The helix-turn-helix domain of Pedobacter DnaA poses a problem of mixed chemistry. Its helices display aromatic and aliphatic side chains among amides and charges, so a binder has to cover oily surface without stranding polar groups.

Target sequence: MKNIKEYKSIKTYTADLQLSRLELITDFVVYEYKIDRAELFSRTRKRVISEARRKIAFLGRMFYNISGDIIAKYLHVNNEWICQLIYTAWDYVSVDKEYYEEIQKLMVKLQMYHNVTLKPLI

Starting minibinder, 63 residues: MRRERRRRRRRRRRLRRAAPRIFQEIVQELFDAADEEDEEAEQIVVQIAFQLFPAIISILHSL

Co-folded model of the target and the binder:
């Protein structure tokens, strides 16, 4: 019998579901910040794109339980870079009140976006 | 007294460094408890995680 940690991991979600939620977060961030979606997957170091990647990785990993491996593959970066993005975001929210407030506003808007996008009943 | 203050400060730094992992473990447990086919359960888990985040940050700031 599998141990509790492995069993939990298998039960939580599939890769397809995680990618679906990553697409939802990406669409939201692209809209919110008016960025070029293609640049997210490029090698650009533009600050606005780098910050968008950080927000996508942070929101996906921390609130949607999306694995770092899937986020890294999605954004075309290695796993170490994804870890850096996420932990840097934690550092920012811990010391920078403006960054923390921005993340809180994003969370509220993302929750509203999630509810409208995934529950259209016809 | 000074040694005790130094010990408290080191503990607070350890807690701050561990906060992302602790947060992530709690969220993982919530997702594991939810039925993945139930989108309402997922939305509730995400909502709980969004509410937990400011509580965790508040604790970190109080250290």
């Amino acid at each position: 019998m599998k141990n509790i940690k492995e069993y939990k991991s298998i039960k939580t979600y599939t890769a397809d579901l995680q990618l679906s939620r990553l697409e939802l977060i990406t669409d939201f961030v692209v809209y919110e910040y008016k960025i070029d979606r293609a640049e997210l997957f490029s090698r650009t170091r533009k600050r606005v794109i780098s910050e968008a990647r950080r927000k996508i990785a942070f929101l996906g990993r921390m609130f949607y339980n999306i694995s770092g491996d899937i986020i890294a593959k999605y954004l075309h970066v290695n796993n170490e870079w994804i870890c850096q993005l996420i932990y840097t975001a934690w550092d920012y929210v811990s010391v920078d009140k403006e960054y923390y407030e921005e993340i809180q506003k994003l969370m509220v808007k993302l929750q509203m976006y999630h509810n409208v996008t995934l529950k259209p009943l016809i | 007294m000074r040694r005790e203050r130094r010990r408290r400060r080191r503990r607070r730094r350890r807690l701050r460094r561990a906060a992302p992992r602790i947060f992530q473990e709690i969220v993982q447990e919530l997702f594991d408890a939810a039925d993945e086919e139930d989108e309402e359960a997922e939305q509730i888990v995400v909502q709980i995680a969004f509410q937990l985040f400011p509580a965790i940050i508040s604790i970190l700031h109080s250290l």

All structures here are computed, and every verdict on binding is a prediction from a modeled interface rather than a measurement.

The binder has two helices joined by a loop. At the start, its F23 and F53 rest against target F63 and W90. Each trial alters the parent sequence, meaning the best design so far.

## Trial 1: F50H

Q: Is there any binding penalty from F50H?

A: Yes, a penalty is predicted. In helix 2, binder F50 lies against target F63, M107, L110 and Q111. Histidine keeps only M107 and Q111, and binder Q28 loses its hydrogen bond to target N65. A polar ring probably suits this largely oily patch poorly. F50 stays.

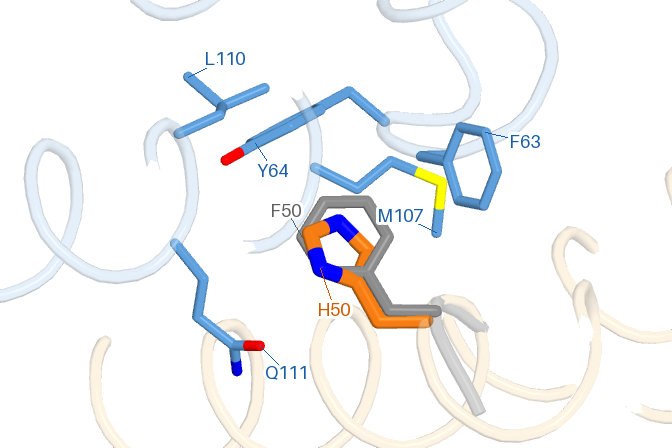
F50H beside target F63, M107, L110 and Q111, with the old side chain gray, the new one orange and target residues blue. Dashes in these pictures mark polar contacts in a single prediction; the description keeps to bonds found in a majority of the models.

## Trial 2: E36R

Q: Does E36R give better affinity than the parent sequence has?

A: No, predicted affinity is about equal. The binder's loop glutamate only grazes target Y13, T14 and L17, and arginine only grazes target K11. Such light contact may be why reversing the charge matters little. The change is not kept.

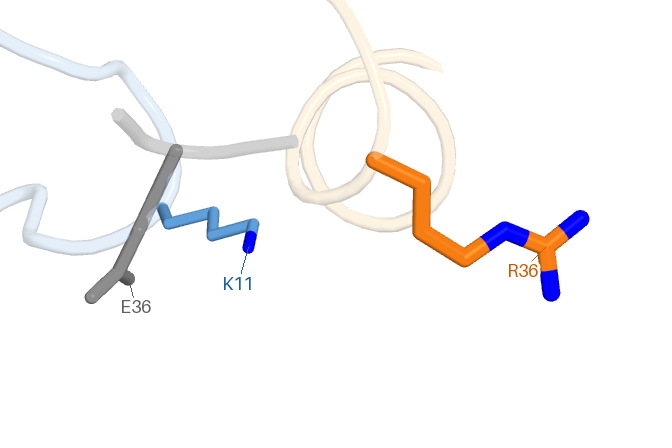
E36R near target K11, with the old binder laid onto the new pose.

## Trial 3: Q43L

Q: Should Q43L go into an affinity-maturation round?

A: Yes, it is predicted to boost binding. In helix 2, glutamine meets target H114, whereas leucine also reaches N115 and L118. Binder E39 gains contact with target L118, and binder E36 with target Y13. A nonpolar side chain seems to cover this stretch of target helix better. Q43L joins the parent sequence.

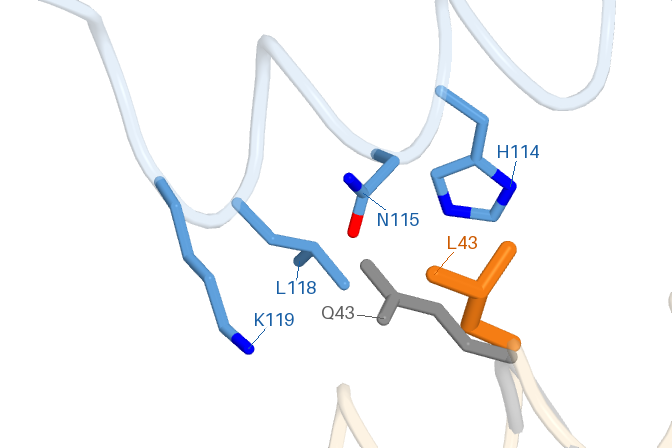
Q43L beside target H114, N115, L118 and K119.

## Trial 4: E36S+L43Y

Q: What is the predicted effect of E36S+L43Y on binding?

A: Neutral. Serine preserves the loop's contact with target Y13, while tyrosine holds target H114 and N115 but lets go of L118. Binder Q47 gains a hydrogen bond to target Q111, so gains and losses may cancel. Neither change carries forward.

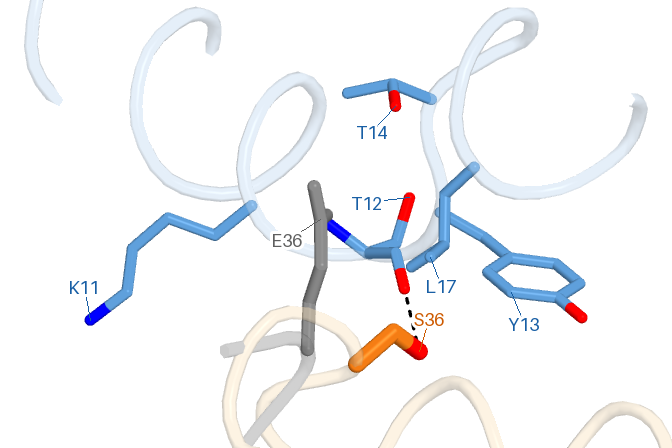
E36S near target Y13, T14 and L17.

## Trial 5: D32I+P54F

Q: Which tag fits D32I+P54F: better, worse or tie?

A: A predicted tie. Position 32 in helix 1 has no lasting target contact with either side chain. In helix 2, proline skims target Y100 and Q104, while phenylalanine presses on both and on M107. However, binder F53 leaves target Y100 and binder Q28 loses its bond to target N65, perhaps offsetting the added packing. Both changes are dropped.

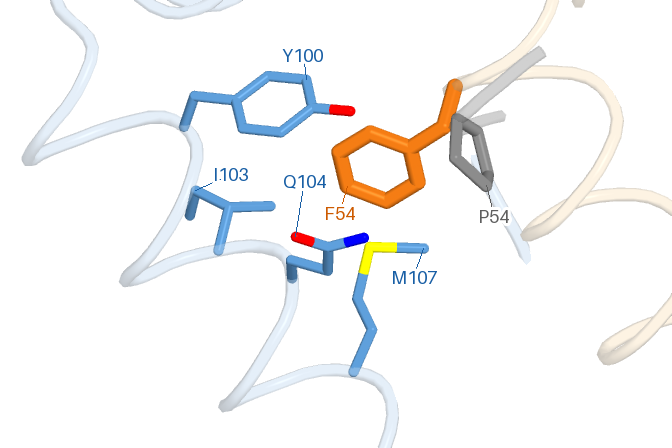
P54F beside target Y100, Q104 and M107.

## Trial 6: A49L

Q: Would you expect the A49L variant to bind more tightly or more loosely than the parent sequence?

A: More loosely, in the model. This helix 2 alanine just brushes target F63, and leucine makes fuller contact, while binder E36 leaves target Y13. The extra bulk may shift how the binder sits, costing more than the contact earns. A49 stays.

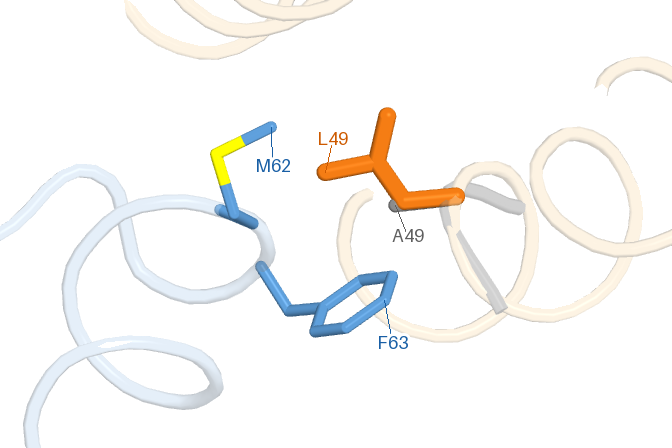
A49L beside target M62 and F63.

## Trial 7: F31Y+F50L

Q: Does F31Y+F50L carry a binding penalty?

A: Yes, a computed one. In helix 1, tyrosine retains target Y64 and N65 and adds a hydrogen bond to the F63 backbone. In helix 2, leucine keeps target M107 and gains V108 but gives up F63 and Q111. Binder F53 also loses target M107. Thinner packing may be responsible, though this trial cannot separate the changes. Neither is kept.

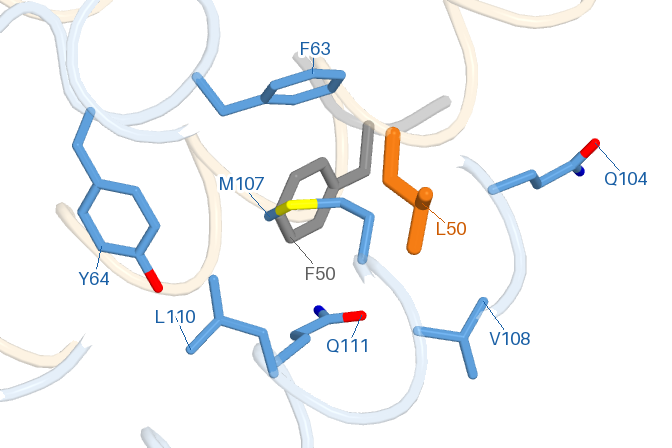
F50L among target F63, M107, V108 and Q111.

## Trial 8: I57Y

Q: Does I57Y improve on the affinity of the parent sequence?

A: No, predicted affinity is poorer. Late in helix 2, both side chains lie against target Y100, and the only contact lost is a distant one, between binder E36 and target Y13. The contacts do not explain the result. I57 stays.

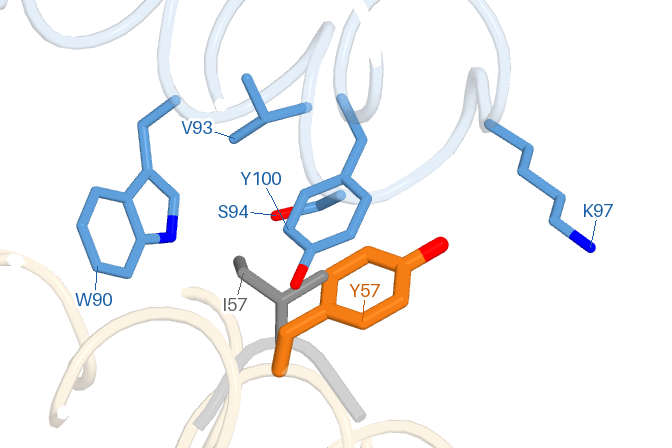
I57Y among target W90, V93 and Y100.

## Trial 9: V27I

Q: Does V27I belong in an affinity-maturation round?

A: No, it is predicted to undermine binding. Either residue at this helix 1 position only skirts target M62, F63 and N65. Elsewhere, binder I56 loses target W90, while binder E39 gains a salt bridge to target R21. These mixed shifts offer no clear cause. V27 stays.

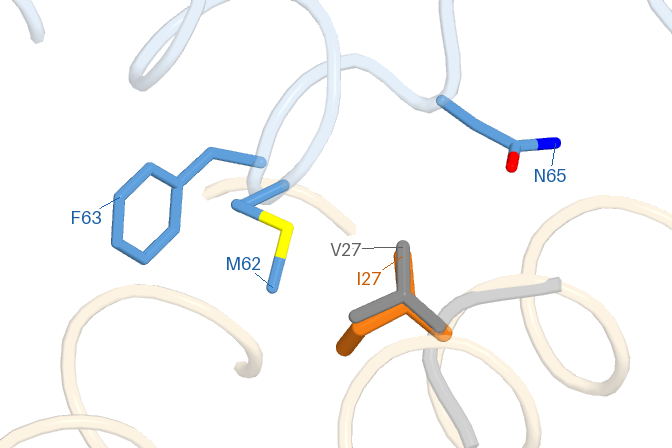
V27I near target M62, F63 and N65.

## Trial 10: Q24W

Q: What verdict describes the modeled effect of Q24W on binding?

A: Negative. Tryptophan in helix 1 meets the same target residues as glutamine, R61 and M62, so its large ring finds no new partner. Binder Q28 loses its hydrogen bond to target N65, but that also happens in the tie of trial 5, making it an incomplete explanation. Q24 stays.

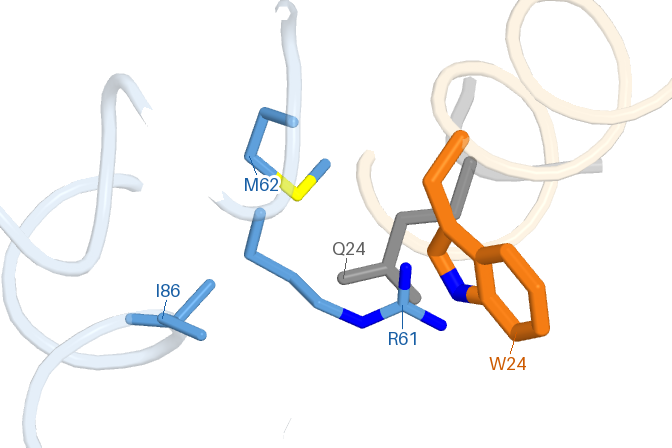
Q24W beside target R61, M62 and I86.

## Trial 11: A49Y+F50W

Q: Is A49Y+F50W better, worse or a tie?

A: Far worse, by prediction. In the parent sequence, these helix 2 neighbors both face target F63, alanine lightly and phenylalanine closely. The variant cannot be placed reliably on the target, so its contacts are unknown. Crowding is plausible when adjacent side chains both grow, but neither can be singled out. Both changes are discarded.

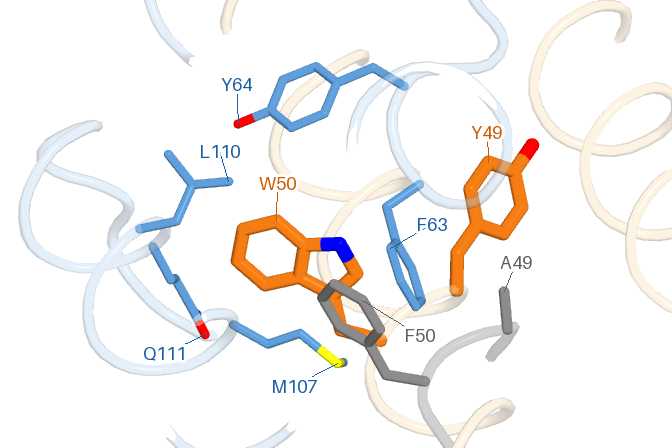
A49Y+F50W with target F63, Y64, M107 and Q111.

## Trial 12: P54N

Q: Would you say P54N tightens or loosens binding relative to the parent sequence?

A: It is predicted to tighten it. Where proline hardly reaches target Y100 and Q104, asparagine hydrogen-bonds to both. Binder F50 also trades target Q111 for Q104. Removing proline may help helix 2, but phenylalanine here, alongside D32I, gives only a tie, so the polar pairing is the likelier reason. P54N joins Q43L in the parent sequence.

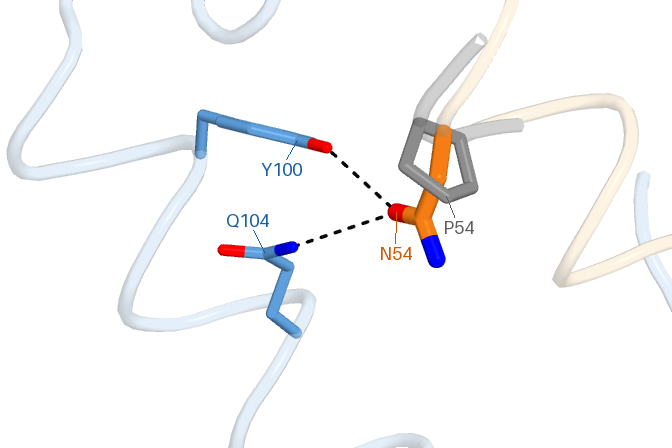
P54N beside target Y100 and Q104.

## Trial 13: D32R+E42R

Q: Any binding penalty from D32R+E42R?

A: Yes, the model predicts one. Binder E42 in helix 2 forms a salt bridge with target R21. Arginine still contacts target Y13 but sets positive charge beside positive charge. Binder position 32 goes from grazing target K11 and T12 to no stable contact. Repulsion is the natural suspect, although E42R is not tested alone. Neither change is kept.

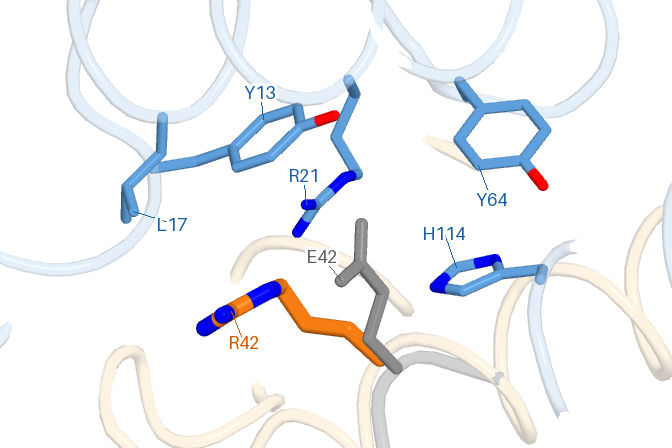
E42R near target Y13, R21 and H114.

## Trial 14: F31Y

Q: Does F31Y alone give better affinity than the parent sequence has?

A: No, computed affinity is about equal. The ring stays against target Y13, Y64 and N65, exchanging packing on F63 for a hydrogen bond to its backbone. A hydroxyl must shed water to make such a bond, which may leave little net gain. The parent sequence is unchanged.

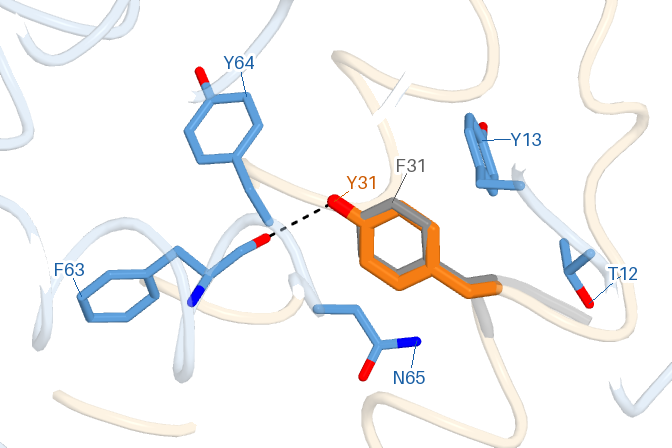
F31Y among target Y13, F63, Y64 and N65.

## Trial 15: A49E+I57R

Q: Should A49E+I57R enter an affinity-maturation round?

A: No, it is predicted to undermine binding severely. In the parent sequence, A49 sits at the edge of target F63, and I57 nestles against target W90, V93 and Y100. No trustworthy arrangement emerges for the variant. Placing charges against these nonpolar surfaces is probably costly, though each change's share is unknown. Both are discarded.

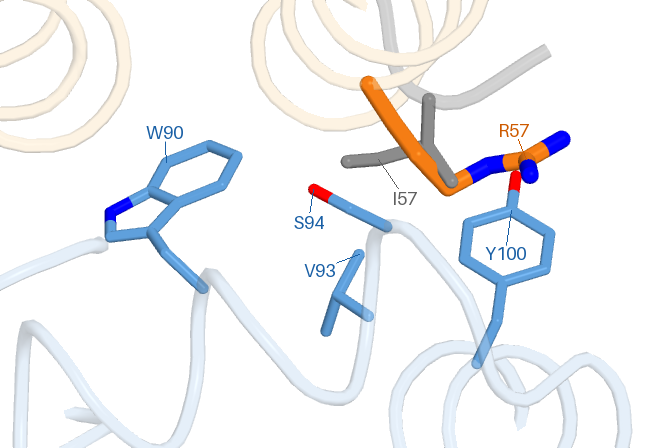
I57R with target W90, V93, S94 and Y100.

## Trial 16: A19L+L60I

Q: How is A19L+L60I expected to affect binding?

A: Neutrally. In helix 1, leucine rests on target W90 as alanine does. Near the end of helix 2, isoleucine firms up a faint contact with target S94. Neither finds a new partner, which may explain the tie. Neither carries forward.

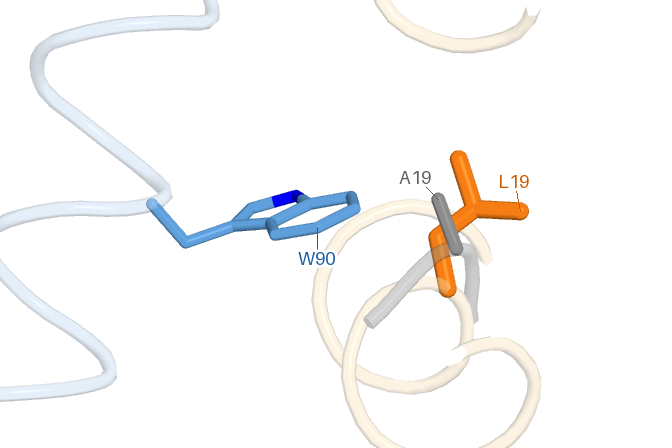
A19L beside target W90.

## Trial 17: F50L

Q: How would you tag F50L alone: better, worse or tie?

A: A tie in predicted binding. Leucine holds target F63 and M107 while releasing Q104 and V108, and binder N54 loses its bond to target Q104. Position 50 loses F63 in trials 1 and 7 but keeps it here, suggesting that nonpolar contact with this target ring matters more than aromaticity. F50 stays.

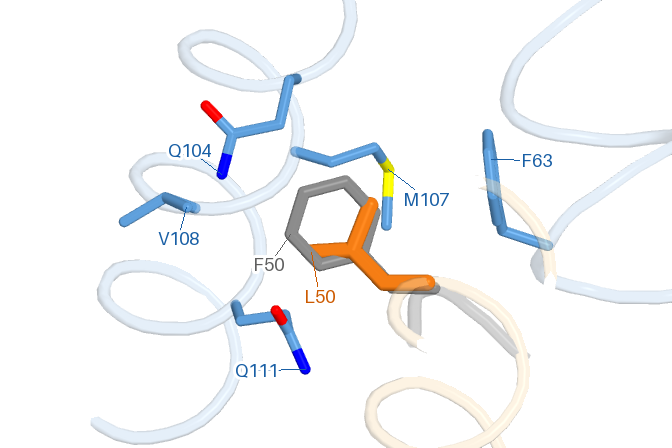
F50L among target F63, Q104, M107 and V108.

## Trial 18: F23M+E36D

Q: Could you tell whether F23M+E36D binds more tightly or more loosely than the parent sequence?

A: Neither; it is modeled to bind about as well. Methionine in helix 1 covers the same target M62, F63 and W90 as phenylalanine, apparently an adequate nonpolar substitute. The shorter loop aspartate leaves target Y13, while binder R16 gains bonds to target W90 and D91. The changes are not kept.

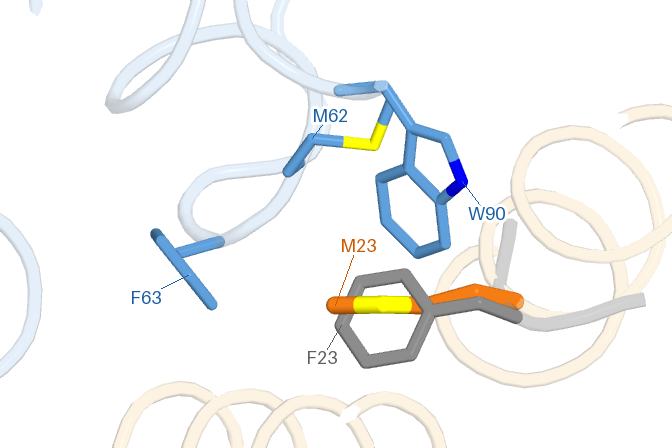
F23M beside target M62, F63 and W90.

## Trial 19: P20H+F31Y

Q: Is there a binding penalty from P20H+F31Y?

A: None; the prediction is a bonus. In helix 1, histidine keeps proline's contacts with target Y87 and W90 and adds M62. Tyrosine again bonds to the backbone of target F63. Binder R16 gains a backbone hydrogen bond with target W90 and a salt bridge to target D91, though both also appear in the tie of trial 18. Because F31Y alone ties on this same parent sequence, the gain seems to need P20H, by itself or together with the tyrosine. Both changes are kept.

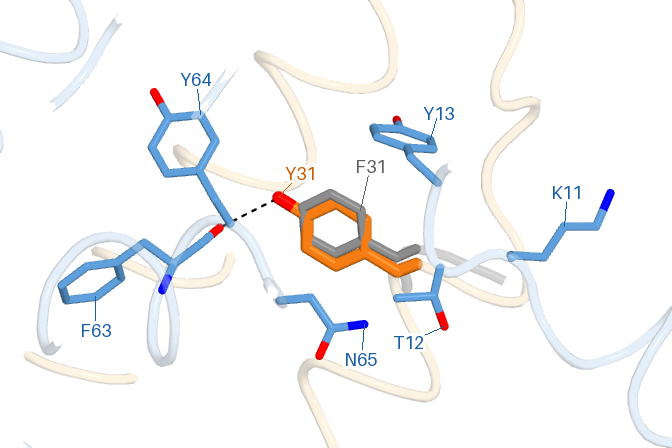
F31Y among target Y13, F63, Y64 and N65.

## What this target wants

The best design carries P20H+F31Y+Q43L+P54N and is predicted to bind far better than the start, with a confidently modeled interface.

Final sequence: MRRERRRRRRRRRRLRRAAHRIFQEIVQELYDAADEEDEEAELIVVQIAFQLFNAIISILHSL

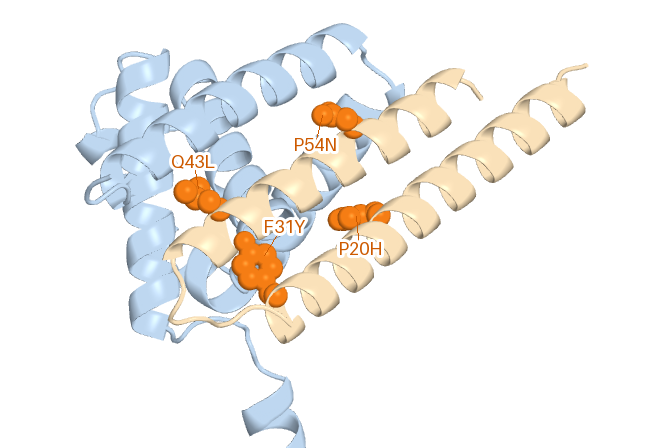
The final complex, with the target pale blue, the binder pale orange and side chains that differ from the start as orange spheres.

The predictions favor a nonpolar core, with binder F23, F50, F53, I56 and I57 covering the surface around target F63, W90, Y100 and M107. Methionine at 23 and leucine at 50 can be tolerated, depending on the accompanying sequence. Binder F53 and I56 are never varied, so their role is inferred from contacts alone.

Around that core, the models favor leucine at binder position 43 against target H114 and N115, asparagine at 54 bonding to target Y100 and Q104, and an acid at 42 facing target R21. In helix 1, they favor H20 together with Y31. Loop position 36 appears permissive.

The predictions argue against enlarging binder A49 or V27, and against tryptophan at 24, histidine at 50 or tyrosine at 57. Positive charge beside target R21 also looks unfavorable. The steepest predicted losses come from paired changes that put extra bulk at binder positions 49 and 50, or charge at 49 and 57.